A phenylalanine near the C-terminus stands out at this site, its ring set among nonpolar and charged side chains on neighboring helices. It belongs to our target, an HTH gntR-type domain-containing protein, and the binder is a two-helix minibinder of 63 residues. All structures and binding outcomes here are computed predictions, and none comes from an experiment.

Target: MTLSKFNLPDLGNTPSTSEIITRHLREAIVAGHFAEDEPIRQDDIARQFNVSKIPVREALKRLEAEGLVMFQRNRGAMVTRISEVELAQMFEVRMLLEDKVLRLAIPNMTEDTFARAEAICREFIGEDDVGRWAELNWQLHACLYEPAQRPFLVGLIRSVHDKLERYLRMQMSLSAGKERADHEHREILDACRAGDVERAVKLLDEHIAGVCKTLFEFLPSSH

Starting binder: MNKAQRKKMIRHYERALRRAKKLLKEVENSPDPDSPSSQELIWILKKMIDFYKFMIEILKELL

The two are predicted to dock like this:
């Protein structure tokens, strides 16, 4: 039996095996499929993808560089935990950087900006899959920040959102949090459309602070 | 356990708040407070002060 007798896929333009694994593991981590203390078992992952451990290890190194995974001696790979101290520090960074980037963005916003943001808001409120809420939330923020023309700054903000993504999904699930987020996003968008920089930033600050407060209210008390 | 940690965090933010307020007054009373760099520093310090006040308030509420 020769390879010429098989209908072989074109692999020249496909993502690498480790890239595919990275994407699926990231989605599983964000969706909460790993408990905080649960090791990510390379053997199980390799078996599920029908691959060797090499691309799995590569994927885990990429996730570690992104901050979603950490390697621990004698424990292997674990989903990153966020302490109350670290959570507070991340929200400090968010409130400073996102205020600044929105101020830079508003003078450059266009009708295309507003149309794209409105479409994301409609997709967000209509999305029933909790696993997609944090990404749609980011897409809205990123849409509003892109006109600042500061891709490095937006990338730093994205990296903080990625570390918080598990907790942001949890926050949106709590106490009508999805509906409150949608309302707050639309208020920010309205202020942006009006060109009212100070109102838009004040609304953004209040939105971020409300998310922070909700997360602190629901963090575990067992230490 | 969380109460003890939250009290420690409150003390941390109260110290940071006092330091930030002192630095803000020093910049506002400097020889050239209206310079662009002084105004940027004033803005940053005011944002930090607002955040520290916010953290103190929510941590005290949760005690």
């Amino acid at each position: 039996m020769t390879l010429s007798k098989f209908n072989l896929p074109d692999l020249g333009n496909t993502p690498s095996t480790s890239e595919i694994i990275t994407r699926h593991l990231r989605e599983a981590i964000v969706a909460g499929h790993f408990a905080e203390d649960e090791p990510i078992r390379q053997d199980d992952i390799a078996r599920q993808f029908n691959v060797s451990k090499i691309p799995v290890r590569e994927a885990l190194k990429r996730l570690e560089a992104e901050g979603l995974v950490m390697f621990q001696r004698n424990r292997g790979a674990m989903v990153t935990r966020i302490s109350e101290v670290e959570l507070a520090q991340m929200f400090e960074v968010r409130m400073l950087l996102e205020d600044k980037v929105l101020r830079l963005a508003i003078p450059n916003m266009t009708e295309d900006t507003f149309a794209r943001a409105e479409a994301i808001c409609r997709e967000f409120i209509g999305e029933d899959d909790v696993g997609r809420w944090a990404e749609l939330n980011w897409q809205l923020h990123a849409c509003l920040y892109e006109p600042a023309q500061r891709p490095f700054l937006v990338g730093l903000i994205r990296s903080v959102h990625d570390k918080l993504e598990r907790y942001l999904r949890m926050q949106m699930s709590l106490s009508a949090g999805k509906e409150r987020a949608d309302h707050e996003h639309r208020e920010i968008l309205d202020a942006c459309r009006a060109g009212d920089v100070e109102r838009a930033v004040k609304l953004l600050d209040e939105h971020i602070a409300g998310v922070c407060k909700t997360l602190f209210e629901f963090l575990p008390s067992s230490h | 356990m969380n109460k003890a940690q939250r009290k420690k965090m409150i003390r941390h933010y109260e110290r940071a708040l006092r330091r930030a307020k002192k630095l803000l007054k020093e910049v506002e009373n400097s020889p050239d407070p209206d310079s662009p760099s002084s105004q940027e520093l004033i803005w940053i310090l005011k944002k930090m002060i607002d955040f520290y006040k916010f953290m103190i308030e929510i941590l005290k509420e949760l005690l």

Binder helix 2 runs from the target's D99 and K100, across M95 and C212, to that phenylalanine, F216. Helix 1 meets the target's E84 and V85. Substitutions are always in the binder, and each mutant is built from and compared with the reference, the best design so far.

We begin on helix 2 with M48L and I58L. M48 has no stable partner, while I58 lies against the target's K213 and F216. The pair leaves the binder's predicted hold tighter, and this mutant becomes the reference. L58 keeps the same partners, and L48 now reaches target E92 and L96. That added packing is a plausible cause, though neither substitution is tested alone.

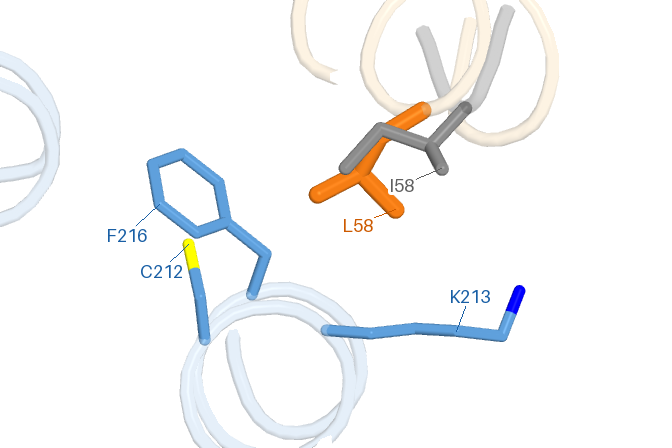
I58L beside target C212, K213 and F216, with the old side chain gray, the new one orange and the target's residues blue. Only one of the repeated predictions is pictured each time, with dashes for its possible hydrogen bonds; some don't hold up in repeat predictions, and the text doesn't count them.

Next come L23G in helix 1 and P33A in the loop, replacing residues with no lasting target contact. For this mutant, predicted affinity improves, and both substitutions are carried forward. The new residues also stay off the target, although binder N2 now meets target E84. The contacts offer little explanation.

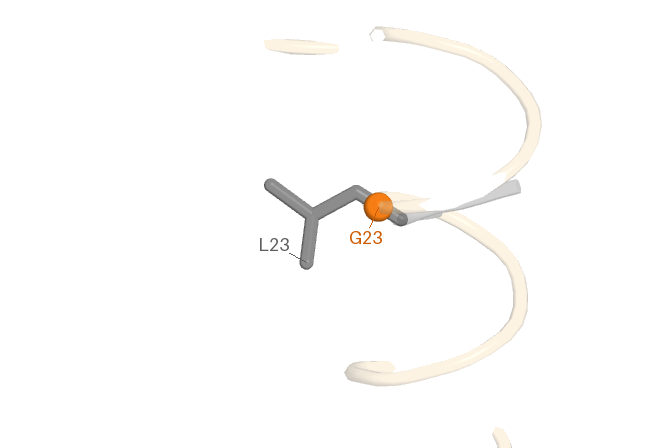
L23G, with no target residue near enough to draw.

Q5K, H12Y and E28Q all fall on helix 1. Of the old residues, only Q5 rests on the target, at V85. The computed binding verdict is neutral, so the reference stays. None of the new side chains finds a steady partner, and binder N2 leaves target E84, suggesting that these edge contacts count for little here.

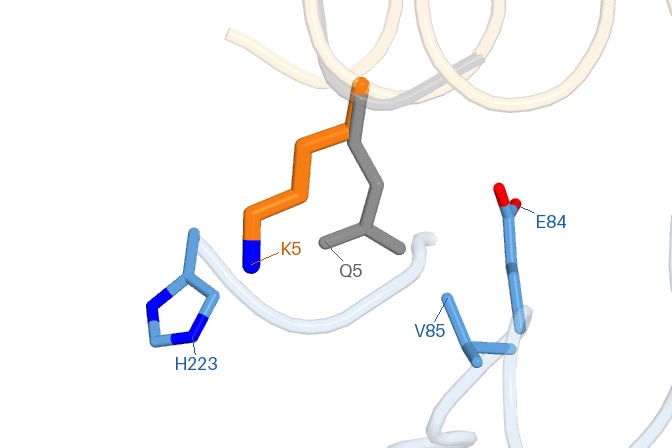
Q5K with target E84, V85 and H223.

Consider Y13W, L58W and L62Y. Y13 grazes target A88, L58 lies on target K213 and F216, and L62 on target F216 and E217. Predicted affinity is severely compromised. The mutant cannot be placed on the target with confidence, so there are no new contacts to read. Large rings may not fit where the leucines sit.

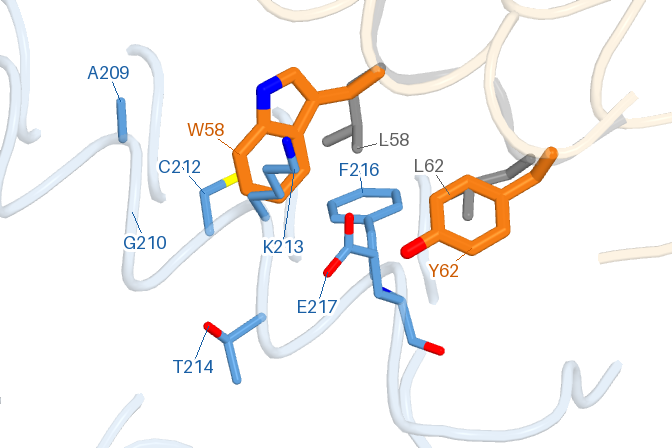
L58W and L62Y laid onto the reference pose, near target C212, K213, F216 and E217.

Now take Y13H, R19Q and L59F. Y13 brushes target A88, R19 has no regular partner, and L59 leans on target F216. These substitutions leave the modelled hold tighter, giving a new reference. F59 stays on target F216, perhaps benefiting from ring-to-ring packing, while H13 and Q19 add no contacts. Elsewhere, binder M1 settles against target E84 and F216, and binder Y52 hydrogen-bonds to target E92, as binder N2, Q5 and R6 give up packing around target E84 and V85. The gain may come from this wider rearrangement.

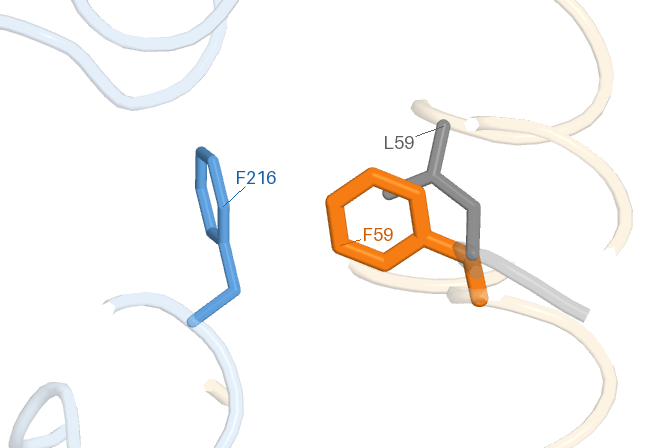
L59F next to target F216.

In the mutant V27A, L41M, L62M, only L62 starts with steady partners, the target's F216 and E217. Predicted affinity holds about steady, and the reference is unchanged. M62 merely skims those partners, and A27 and M41 stay out of the interface. Close packing at this helix tip may be dispensable.

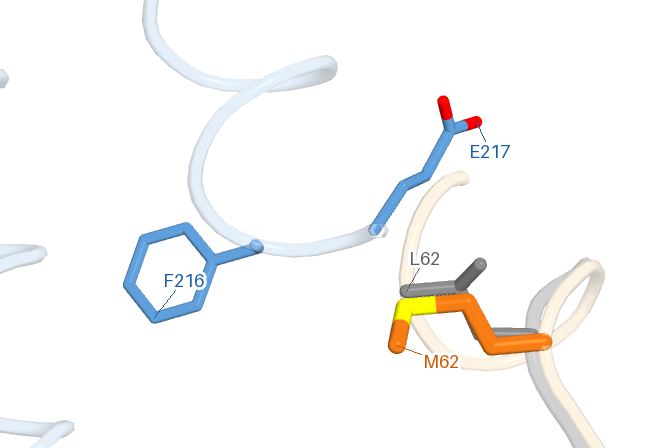
L62M with target F216 and E217.

N2Q, K47Y and M55I come together. N2 grazes target S221, K47 lies on target L96 and forms salt bridges with D99 and D205, and M55 spans target A88, C212 and F216. The predicted binding verdict is strongly unfavorable. Y47 packs broadly and hydrogen-bonds to the target's D205 and M95 backbone, and Q2 reaches target P220. However, I55 retains only target A88, and binder M1 loses its packing. The new contacts probably cannot replace a positive charge between two carboxylates and the reach of an unbranched methionine.

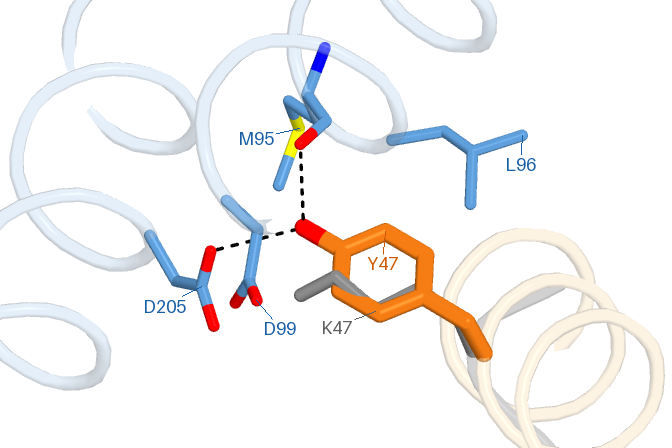
K47Y among target M95, L96, D99 and D205.

K47E and F59E replace the lysine that bridges target D99 and D205 and a ring that rests on target F216. By prediction, affinity is badly compromised. No reliable bound arrangement emerges. E47 would face like charges and E59 would bring a charge against a nonpolar ring, so either could be responsible.

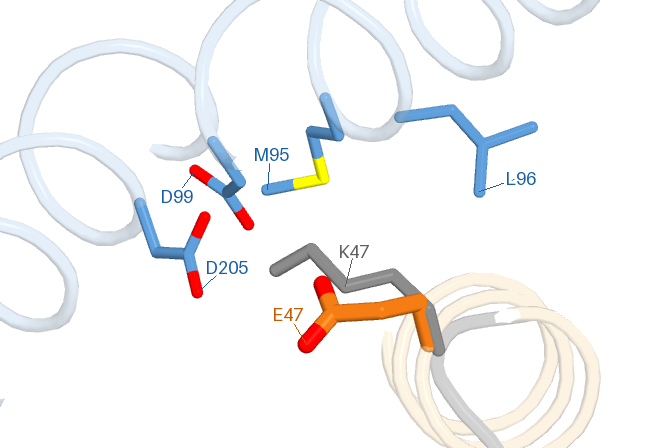
K47E with target M95, L96, D99 and D205.

Turn to E40R, F51L and L62F. E40 pairs with target K100, F51 nestles against target F91, E92 and M95, and L62 touches target F216 and E217. The set leaves the expected hold far looser. The binder finds no convincing position. R40 may repel the target's lysine and L51 may underfill the ring's space, though a poor fit of F62 cannot be excluded.

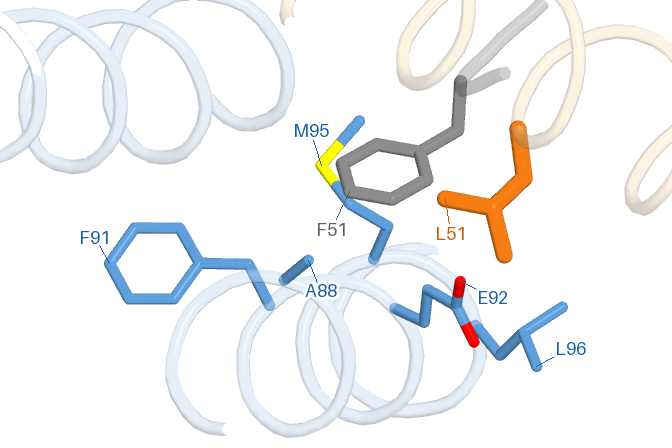
F51L among target A88, F91, E92, M95 and L96.

M1F is paired with F51S. M1 lies on target E84 and F216 and makes a backbone hydrogen bond with target L219, while F51 covers target F91, E92 and M95. For this mutant, computed affinity declines sharply. F1 only brushes target S222, S51 scarcely reaches target E92 and M95, and binder L48 loses its packing too. New contacts elsewhere, including a salt bridge from binder R6 to target E84, apparently cannot offset the lost nonpolar burial.

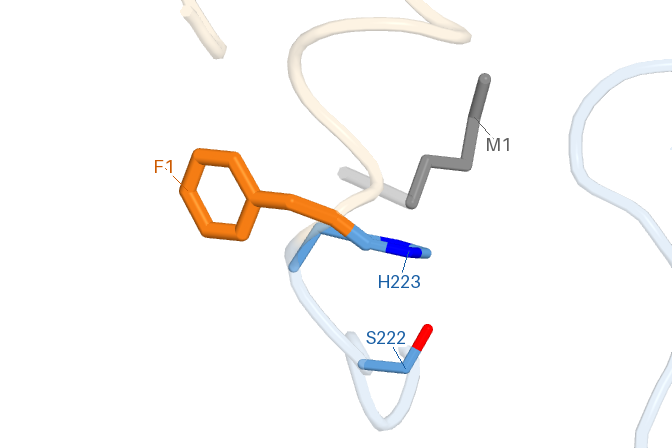
M1F near target S222 and H223, with the old binder laid onto the new pose.

K25A and V27A shorten two helix 1 residues that lack steady target contacts. Looking at this pair, the predicted binding verdict is neutral, and we keep the reference. The alanines do not engage the target either, which probably explains the indifference.

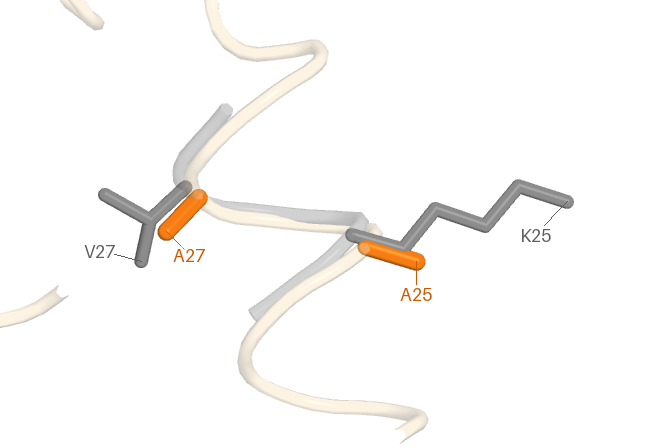
K25A and V27A, with no target residue within drawing distance.

Next are M1Y, K47N and L48W. On the target, M1 touches E84, F216 and L219, K47 bridges D99 and D205, and L48 meets E92 and L96. Modelled affinity is heavily compromised. Without a trustworthy complex we can only infer why: asparagine is short and uncharged, so it cannot keep the salt bridges, and the new rings may crowd their surroundings.

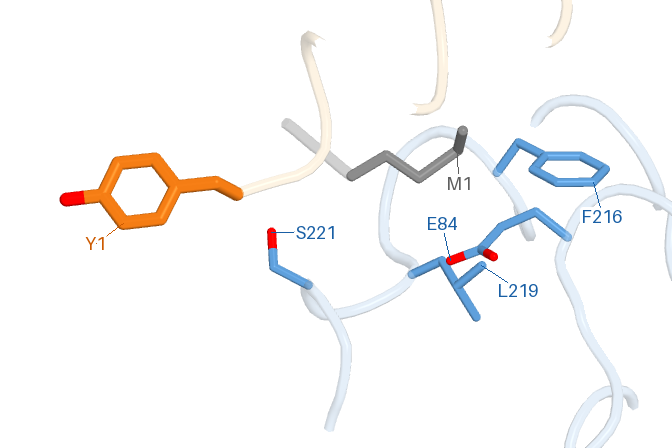
M1Y laid onto the reference pose, beside target E84, F216, L219 and S221.

Take Q5D, F54A and F59K. Q5 skims target E84 and S222, F54 covers target A209 and C212, and F59 sits on target F216. The substitutions leave the predicted hold much looser. The binder's placement is uncertain. Removing both rings probably strips away nonpolar packing, and D5 may also repel target E84.

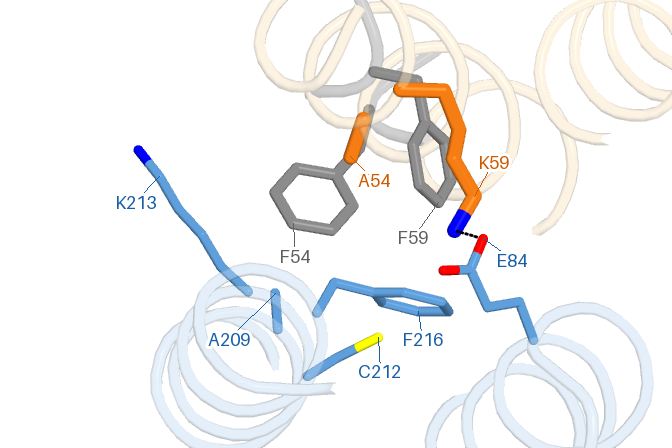
F59K and F54A with target E84, A209, C212, K213 and F216.

F54Y and M55R alter neighbors that share target C212, with F54 also on target A209 and M55 on target A88 and F216. For this mutant, expected affinity declines steeply. No dependable binding geometry is found. A hydroxyl and a charged guanidinium group are both costly to take out of water, and this largely nonpolar patch probably offers little in return.

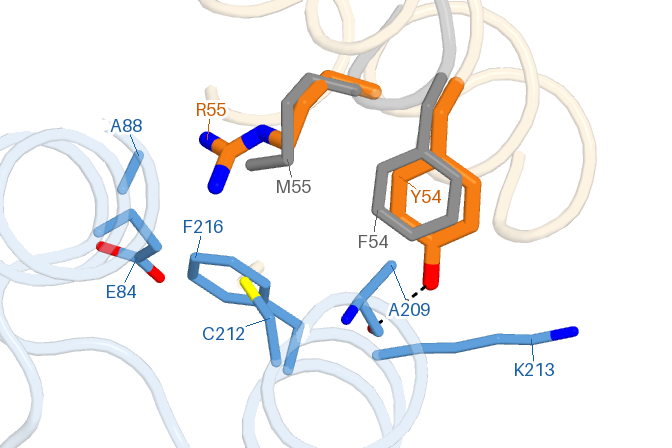
M55R and F54Y near target A88, A209, C212 and F216.

Now consider H13V, W43N and F54I. H13 grazes target A88, W43 lies along target D99 and K100, and F54 covers target A209 and C212. The computed binding verdict is strongly unfavorable. The new contacts cannot be assigned reliably, but N43 and I54 both give up broad, flat surfaces that may help seat helix 2.

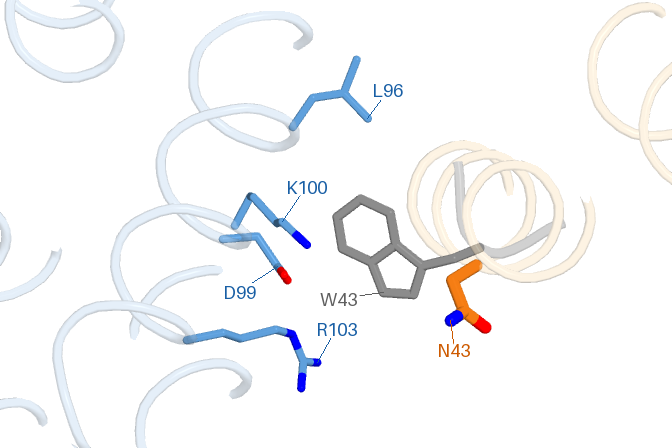
W43N with target L96, D99, K100 and R103.

N2T, Q5K and H12Y replace residues that touch the target only lightly: N2 at S221, Q5 at E84 and S222, and H12 at V85 and Q89. Predicted affinity is improved, and this mutant becomes the reference. T2 still grazes target S221. K5 forms a salt bridge with target E84 and a hydrogen bond to the backbone of target H223, despite the like charge of target R81 nearby. Y12 rests on target V85 and hydrogen-bonds to Q89. Recall that Q5K and H12Y, combined with E28Q on an earlier reference, make no steady contacts and bring no gain. The intervening substitutions, or T2, may position helix 1 to use them.

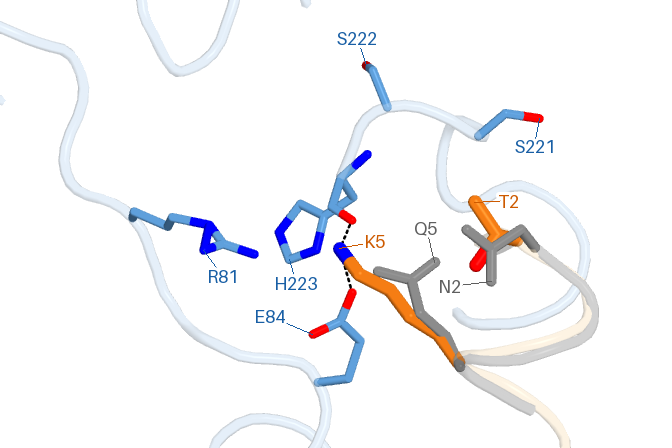
Q5K and N2T near target R81, E84, S221 and H223.

E40Q, Y52K and F54I lie along helix 2. E40 pairs with target K100, Y52 packs against and hydrogen-bonds to target E92, and F54 covers target A209 and C212. Together they leave the predicted hold far looser. K52 gains a salt bridge with target E92, but Q40 has no steady partner, I54 keeps only target A209, and binder M55 slips off target A88. The new charge pair seems a poor trade for these losses.

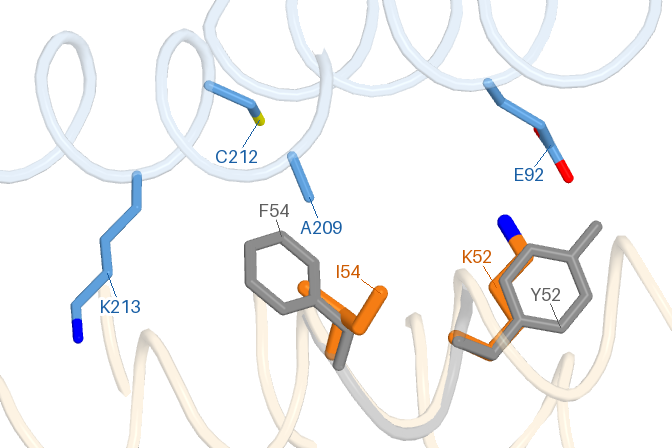
F54I and Y52K with target E92, A209, C212 and K213.

The best design overall carries N2T, Q5K, H12Y, Y13H, R19Q, L23G, P33A, M48L, I58L and L59F. It is predicted to bind far better than the starting binder, and its interface is modelled with confidence.

Final binder: MTKAKRKKMIRYHERALRQAKKGLKEVENSPDADSPSSQELIWILKKLIDFYKFMIELFKELL

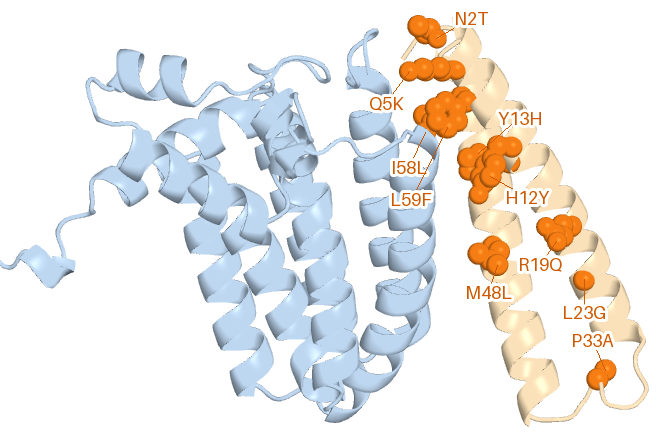
The whole final complex, with the target pale blue, the binder pale orange and side chains that differ from the start as orange spheres.

What does this target want? The predictions favor a nonpolar stripe along binder helix 2: L48 and F51 over the target's E92, M95 and L96, F54 on its A209 and C212, and M55, L58, F59 and L62 around its F216. They also favor complementary charges along that stripe, with binder K47 between target D99 and D205, and binder E40 and the broad ring of W43 by target K100. At the edges, binder M1 packs on target F216, K5 pairs with target E84, and tyrosines 12 and 52 hydrogen-bond to target Q89 and E92.

Because the substitutions come in groups, rules for single positions remain inferences. With that caution, the predictions disfavor removing the binder's positive charge at 47, shrinking its rings at 43, 51 or 54, placing charges at 55 or 59, and putting tryptophan in place of the leucines at 48 or 58.